# Recognition of a DUF721 domain by a helical minibinder

The target is a DUF721 domain-containing protein from Hydrocarboniphaga. The surface covered by the binder runs from a leucine-rich stretch near the N-terminus, along a helix bearing both nonpolar and charged side chains, to the face of a β-sheet.

Target sequence: MHDDAVSLIGTLRQQPHPLRDLIERAERISALDNALRQWTQEPWFQSIRLANIRGDTVVLFASNAAALVPLRYRQQELLSFLRDSLKLSCTRLETKVRLSVNRRFTRV

Starting binder sequence: PSAVEMLKAIVKERISDPEIRRKFNDFLDEQGKKMTEKQLRGNLAGFDHILKKAAIYLEAEAQ

Predicted complex (target, then binder):
């Protein structure tokens, strides 16, 4: 693969238009989700993704309902990590189960 | 398929909003005039990664 530093996403960020704003928000959320991986290494947490931040609420998507049980049990620990380590001004978590309609996790 | 077509297939898979799809497709057509096939193919994984995150963000915004 030729890797000469030409980046489609980098090019998008060079111009003011709606795709730039979308990409920047998505990248911010992705960076926070990556940092969130530091909180716990337990396998169930691999099903939990940070999807958005709205005001004082962090929105999480769970890819299966089983992950909600350990998540709810440890909710206050997670909020403390989000505030202390990620510096978010959050007091609530909102979790939704999201079974991806096109996510079968096939590697076709 | 050409690299631009492969990138557009990613847009179709990840993005459901037709206006956002159209904007991405126009951007990809423009970049296809400026970048080699090798350069574009090198972007497949990174582009898919970011669009997957964008899809999650857009879904969360819609609620």
């Amino acid at each position: 693969m030729h890797d000469d530093a030409v980046s489609l996403i980098g090019t998008l960020r060079q111009q003011p238009h709606p795709l730039r704003d979308l990409i920047e928000r998505a990248e911010r959320i992705s960076a926070l989700d990556n940092a969130l991986r530091q909180w716990t290494q337990e396998p169930w947490f691999q099903s939990i993704r940070l999807a958005n931040i709205r005001g004082d609420t962090v929105v999480l998507f769970a890819s299966n309902a089983a992950a909600l049980v350990p998540l709810r049990y440890r909710q206050q620990e997670l909020l403390s990590f989000l505030r202390d380590s990620l510096k978010l001004s959050c007091t609530r978590l909102e979790t939704k189960v999201r079974l991806s309609v096109n996510r079968r996790f096939t590697r076709v | 398929p050409s690299a631009v077509e492969m990138l557009k297939a990613i847009v179709k898979e990840r993005i459901s909003d037709p206006e956002i799809r159209r904007k991405f497709n126009d951007f990809l057509d423009e970049q296809g005039k400026k970048m080699t096939e090798k350069q574009l193919r090198g972007n497949l994984a990174g582009f898919d990664h970011i669009l997957k995150k964008a899809a999650i963000y857009l879904e969360a915004e819609a609620q």

The binder has 63 residues. Its second helix lies against target Leu8, Leu12 and Leu19, while its third extends from target Leu8 past Leu22 to Ala51 and Phe61 in the sheet. Every structure here, and every gain, loss or unchanged outcome, is computed rather than measured. Mutations are all in the binder, and each mutant is compared with its parent, the best design up to that point.

## I20F and Q39N

For the I20F/Q39N mutant, predicted binding strength falls sharply. In the parent, Ile20 in helix 2 grazes target Leu19 and Leu22, and Gln39 in helix 3 touches target Asp4. The mutant cannot be placed reliably on the target. A bulky ring at position 20 may disturb helix packing, but the two effects cannot be separated.

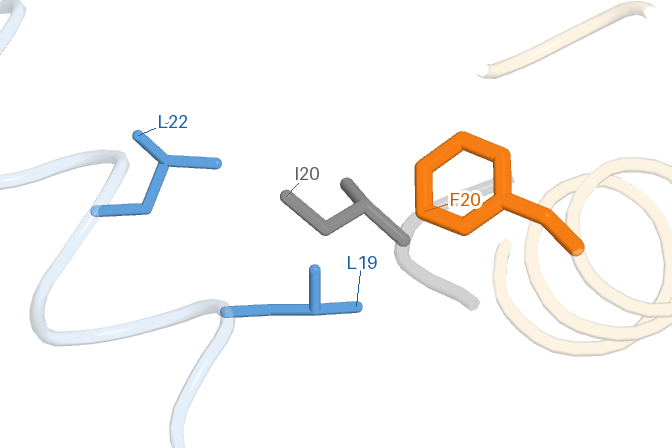
I20F overlaid on the parent's pose near target Leu19 and Leu22, with the old side chain gray, the new one orange and target residues blue. These views use one predicted model apiece and draw its polar contacts as dashes; the text counts only contacts that most of the models share.

## F24I and Q31L

F24I with Q31L loosens the binder's predicted hold. Phe24 spans target Leu19, Leu22 and Ile23, whereas isoleucine reaches only Leu19. Leu31 keeps target Leu8 and adds Thr11, but binder Asn43 loses its hydrogen bond to the backbone of target Val6. The smaller side chain at 24 probably underfills a hydrophobic patch.

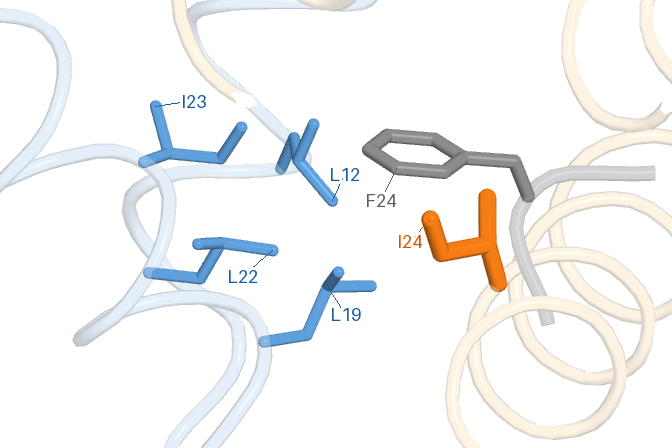
F24I with target Leu12, Leu19, Leu22 and Ile23.

## L40N, F47Y and I56Y

The L40N/F47Y/I56Y mutant is dropped, with far weaker predicted binding. In the parent's third helix, Leu40 brushes target Leu8, Phe47 rests against Leu8 and Ile9, and Ile56 covers Ala51 and Phe61. No dependable complex emerges. Each mutation brings a polar group to a nonpolar contact, and any could be responsible.

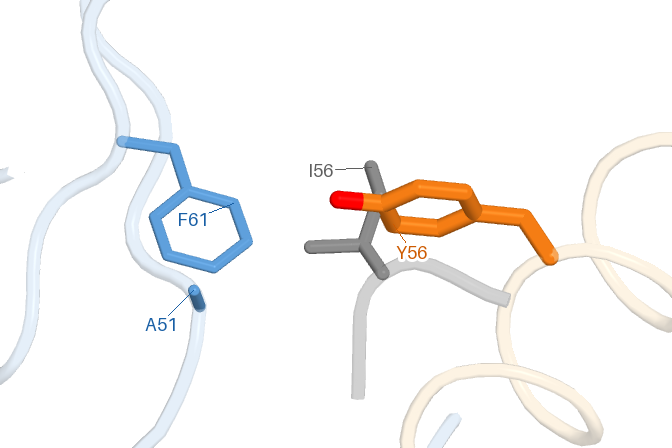
I56Y overlaid on the parent's pose beside target Ala51 and Phe61.

## K38E and I56L

For predicted binding, K38E with I56L is inconsequential. Position 38 makes no lasting contact with either charge, and Leu56 meets target Ala51 and Phe61 just as isoleucine does. This patch of sheet appears to accept either isomer. The parent is retained.

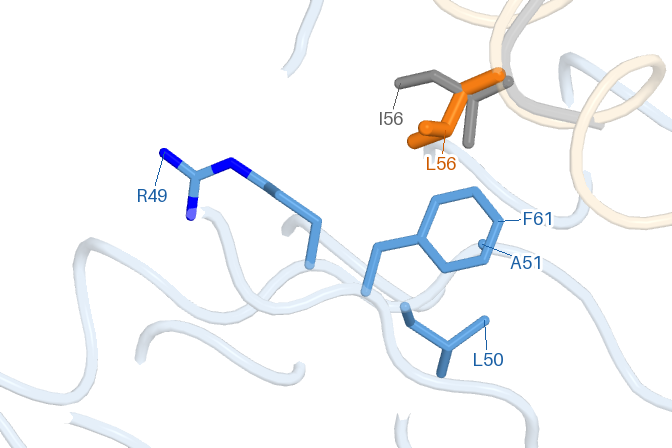
I56L with target Arg49, Leu50, Ala51 and Phe61.

## Q31A and Q39E

In the Q31A/Q39E mutant, computed binding strength persists. Ala31 gives up most of glutamine's contact with target Leu8, and residue 39 shifts from target Asp4 to Val6. Neither glutamine seems essential, and the parent stands.

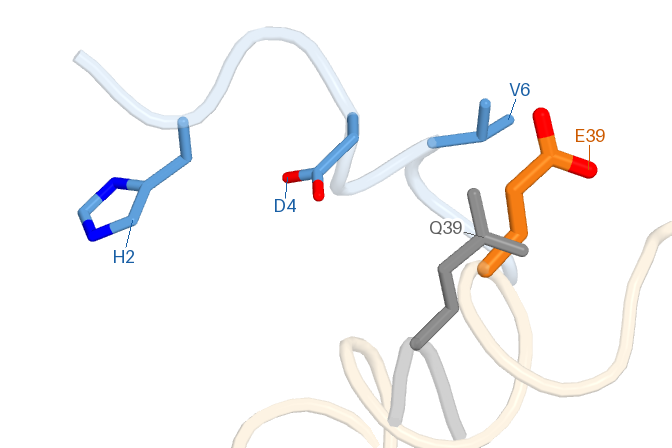
Q39E with target His2, Asp4 and Val6.

## F27L, Q31K and Q39M

F27L, Q31K and Q39M leave the predicted hold much as it was. Phe27 touches target Leu8, Thr11 and Leu12, while leucine keeps only Leu12. Lys31, however, hydrogen-bonds to target Thr11, binder Leu28 reaches Leu8, and Met39 moves to Val6. These gains may offset the missing ring. None of the mutations is kept.

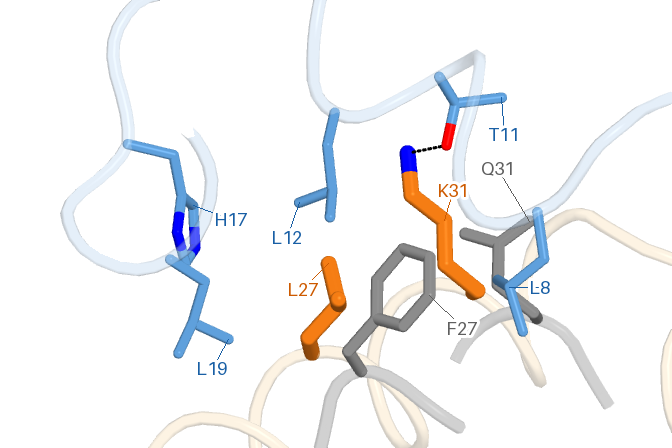
F27L and Q31K with target Leu8, Thr11, Leu12, His17 and Leu19.

## Q31E and A60S

The Q31E/A60S mutant is a keeper, predicted to bind better, and becomes the parent. Glu31 touches target Leu8 as glutamine does. Near the end of helix 3, Ser60 gives up alanine's contact with target Ala51 but hydrogen-bonds to Asn52, preserving both the Phe61 contact and the backbone hydrogen bond to Arg54. Binder Tyr57 also gains target Ile29. A small hydroxyl beside a target amide is a plausible source of the gain, although serine is not tested alone.

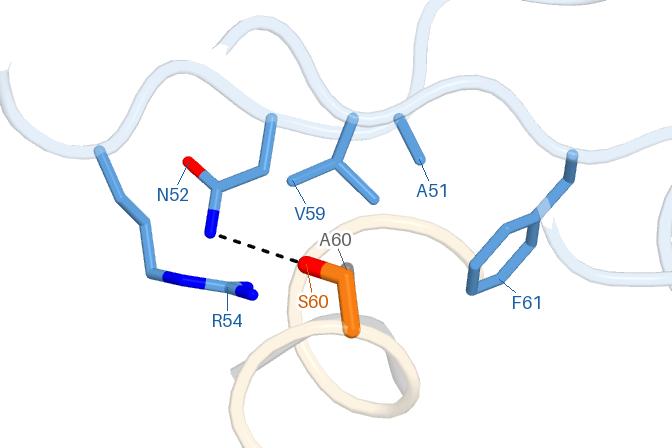
A60S with target Ala51, Asn52, Arg54, Val59 and Phe61.

## L7N and L58N

L7N with L58N is harmful to predicted binding. Leu7 in helix 1 contacts target Leu8, which Asn7 hardly reaches. Leu58 contacts target Leu22, which Asn58 abandons, as does binder Ala54. Short polar amides are probably poor partners for these target leucines.

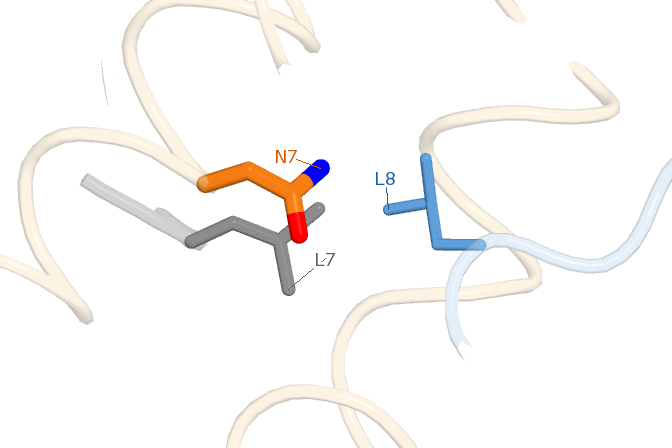
L7N beside target Leu8.

## I50L and Y57S

For the I50L/Y57S mutant, predicted binding strength drops steeply. Tyr57 lies across target Leu22, Arg25, Ile29 and Asn52, whereas serine offers only a backbone hydrogen bond to Asn52. Residue 50 keeps target Ile9 and trades Glu27 for Ile23 and Ala26, while binder Phe47 loses Ile9. Removing the broad ring is a likely cause, but the leucine may contribute.

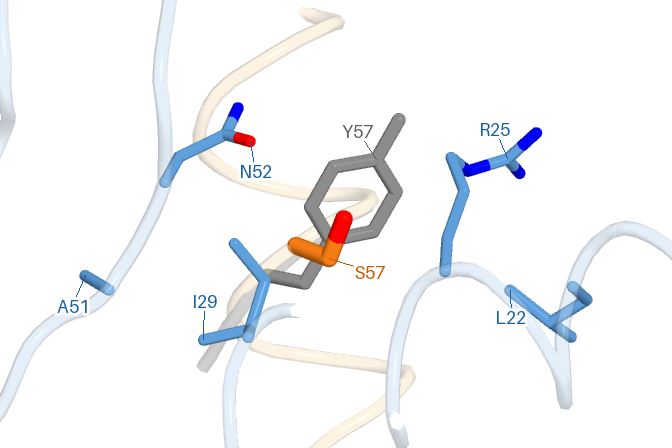
Y57S with target Leu22, Arg25, Ile29, Ala51 and Asn52.

## L40K and F47P

L40K with F47P leaves the modelled hold far looser. Leu40 and Phe47 both adjoin target Leu8 in the parent, and Phe47 also meets Ile9. The mutant has no trustworthy placement. Lysine brings charge to a nonpolar site, and proline both removes the ring and is likely to distort helix 3.

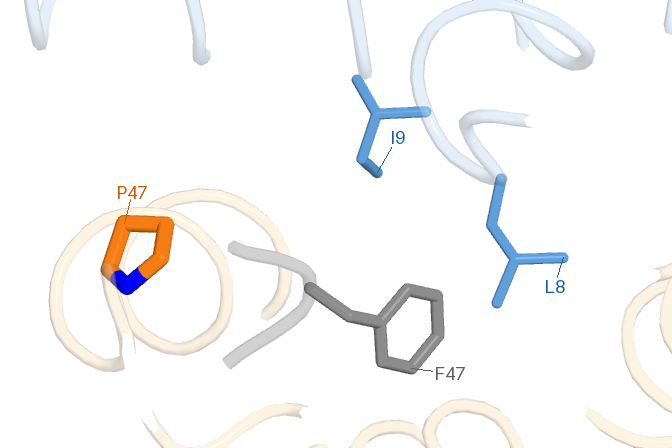
F47P overlaid on the parent's pose near target Leu8 and Ile9.

## R14L and I56V

The R14L/I56V mutant brings no predicted gain or loss and is set aside. Arg14 only skims target Phe105, and leucine makes no lasting contact. Val56 still reaches target Ala51 and Phe61, suggesting that this site tolerates a slightly smaller aliphatic group.

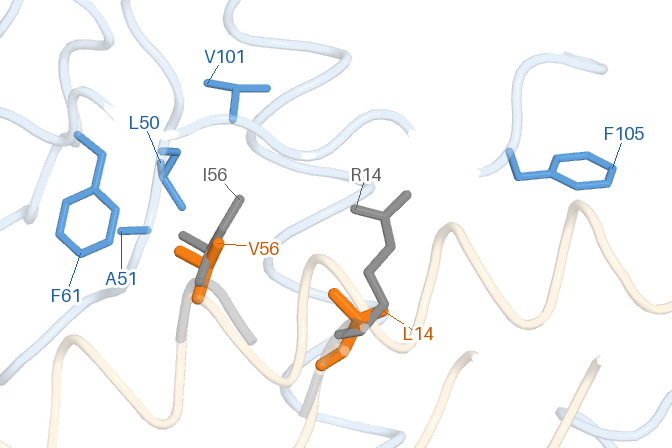
I56V and R14L with target Leu50, Ala51, Phe61, Val101 and Phe105.

## E13D, K53Y and E61P

For predicted binding, E13D, K53Y and E61P together are beneficial, and all pass to the new parent. Lys53 forms a salt bridge with target Asp33 but sits near the like-charged Arg49. Tyrosine removes that repulsion, hydrogen-bonds to Asp33 and lies along target Ala26, Ile29 and Ser30. In helix 1, where Glu13 has no steady partner, Asp13 gains a salt bridge and a backbone hydrogen bond with target Arg103.

Pro61 forfeits glutamate's hydrogen bond to target Asn52, and binder Ser60 loses its backbone bond to Arg54. The gains at 13 and 53 presumably outweigh these losses.

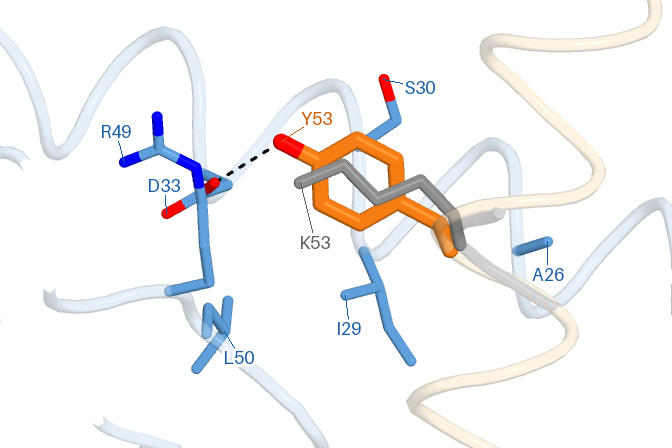
K53Y with target Ala26, Ile29, Ser30, Asp33, Arg49 and Leu50.

## D13W, I50L and L58H

In the D13W/I50L/L58H mutant, computed binding strength shrinks greatly. Trp13 touches target Arg103 and Phe105 but sacrifices the salt bridge and hydrogen bond. His58 loses target Leu22, as asparagine does. Leu50 adds target Ile23 and Ala26, yet once more belongs to a much poorer mutant, so touching more residues need not mean fitting better.

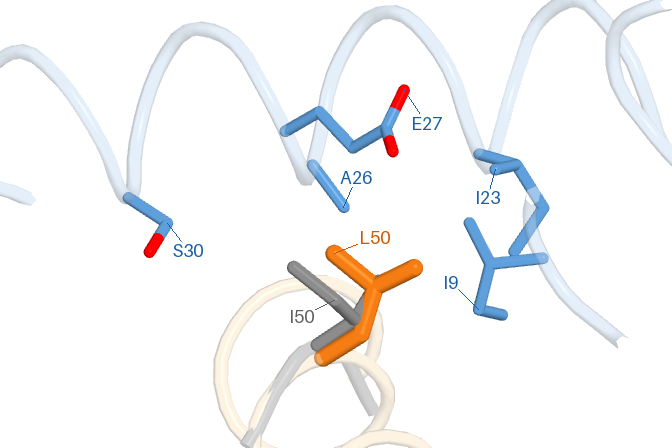
I50L with target Ile9, Ile23, Ala26, Glu27 and Ser30.

## I20D and M35I

I20D with M35I greatly loosens the predicted hold. In the parent, Ile20 lies at the edge of target Leu19 and Leu22, and Met35, in the loop after helix 2, contacts target Val6 and Leu8. The mutant's position is uncertain. Both replacements of Ile20 accompany such a result, which may reflect a role in the binder's fold, although neither occurs alone.

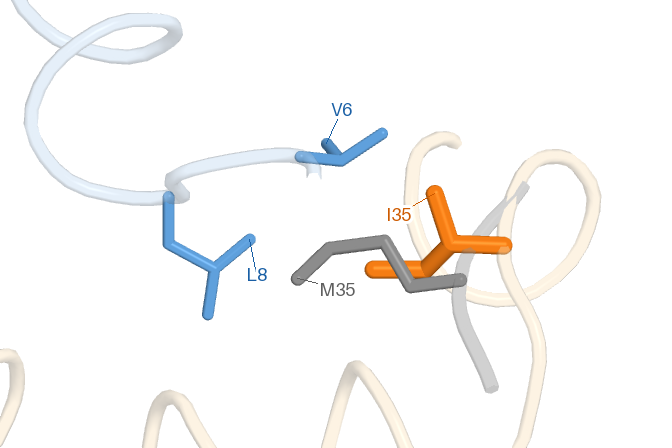
M35I with target Val6 and Leu8.

## L40D, F47K and Y53N

The L40D/F47K/Y53N mutant is discarded, being predicted to bind far worse. Charges replace the nonpolar groups next to target Leu8 and Ile9, and asparagine replaces the ring lying along the target helix from Ala26 to Asp33. No credible complex is obtained, so the cost cannot be apportioned.

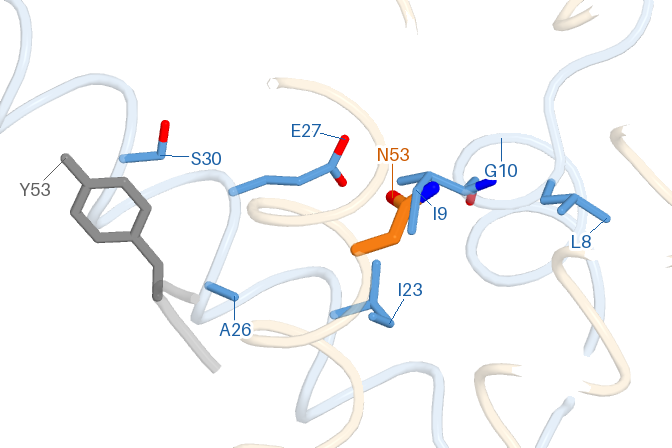
Y53N overlaid on the parent's pose, with target Leu8, Ile9, Gly10, Ile23, Ala26, Glu27 and Ser30.

## I10F and Y53S

I10F with Y53S is very harmful to predicted binding. Ser53 retains only target Ala26, losing Ile29, Ser30 and the hydrogen bond to Asp33. In helix 1, residue 10 moves from target Phe105 to Val108, and binder Asp13 parts from target Arg103. Serine seems too short to span the helix face, although the disruption around helix 1 may matter too.

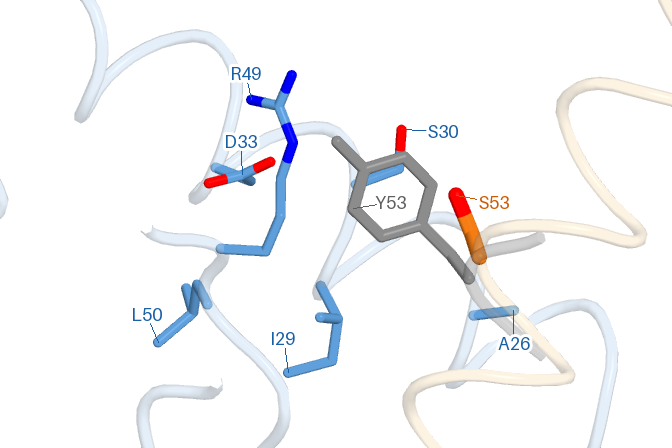
Y53S with target Ala26, Ile29, Ser30, Asp33, Arg49 and Leu50.

## I56L and P61E

For the I56L/P61E mutant, predicted binding strength grows, and both mutations are kept. Leu56 retains target Ala51 and Phe61 while exchanging Val101 for Ser100. Where proline scarcely meets the target, Glu61 restores the hydrogen bond to Asn52. Binder Ser60 regains its backbone bond to target Arg54, and binder Glu59 hydrogen-bonds to target Ser100. Because I56L made little difference alongside K38E, removing proline from the helix is the likelier explanation.

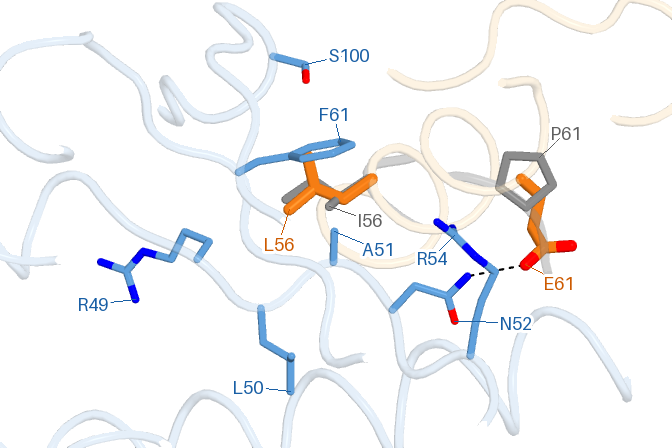
I56L and P61E with target Arg49, Leu50, Ala51, Asn52, Arg54, Phe61 and Ser100.

## The resulting design

This last mutant is the best overall, with a confidently modelled interface and far better predicted binding than the start. It carries E13D, Q31E, K53Y, I56L and A60S, with position 61 back to glutamate.

Final binder sequence: PSAVEMLKAIVKDRISDPEIRRKFNDFLDEEGKKMTEKQLRGNLAGFDHILKYAALYLESEAQ

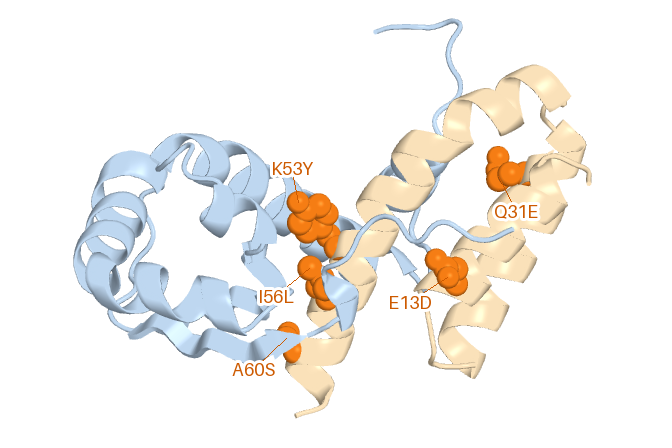
The final complex, with the target pale blue, the binder pale orange and side chains that differ from the start as orange spheres.

## What the target wants

The predictions favor nonpolar cover for the target's N-terminal region and its Leu19–Ile23 patch, supplied by binder Leu7, Phe24, Phe27, Met35, Phe47, Ile50 and Leu58. Binder Asn43 adds hydrogen bonds to the backbone of target Val6 and Leu8. Along the target helix from Leu22 to Asp33, they favor tyrosines at 53 and 57, whose rings offer broad contact.

At the sheet, the preferred arrangement is an aliphatic residue at 56 against target Ala51 and Phe61, Ser60 and Glu61 hydrogen-bonding to target Asn52, and Glu59 pairing with target Arg98. Binder positions 31, 38 and 39 appear more permissive. Asp13 is carried forward, but its salt bridge is not a clear feature of the final model.

Because mutations always come in combination, the cautions are inferences. The predictions argue against shrinking the rings at 24, 53 and 57, placing polar or charged groups at 7, 40, 47 and 58, replacing Ile20 or Ile50, and putting proline in helix 3.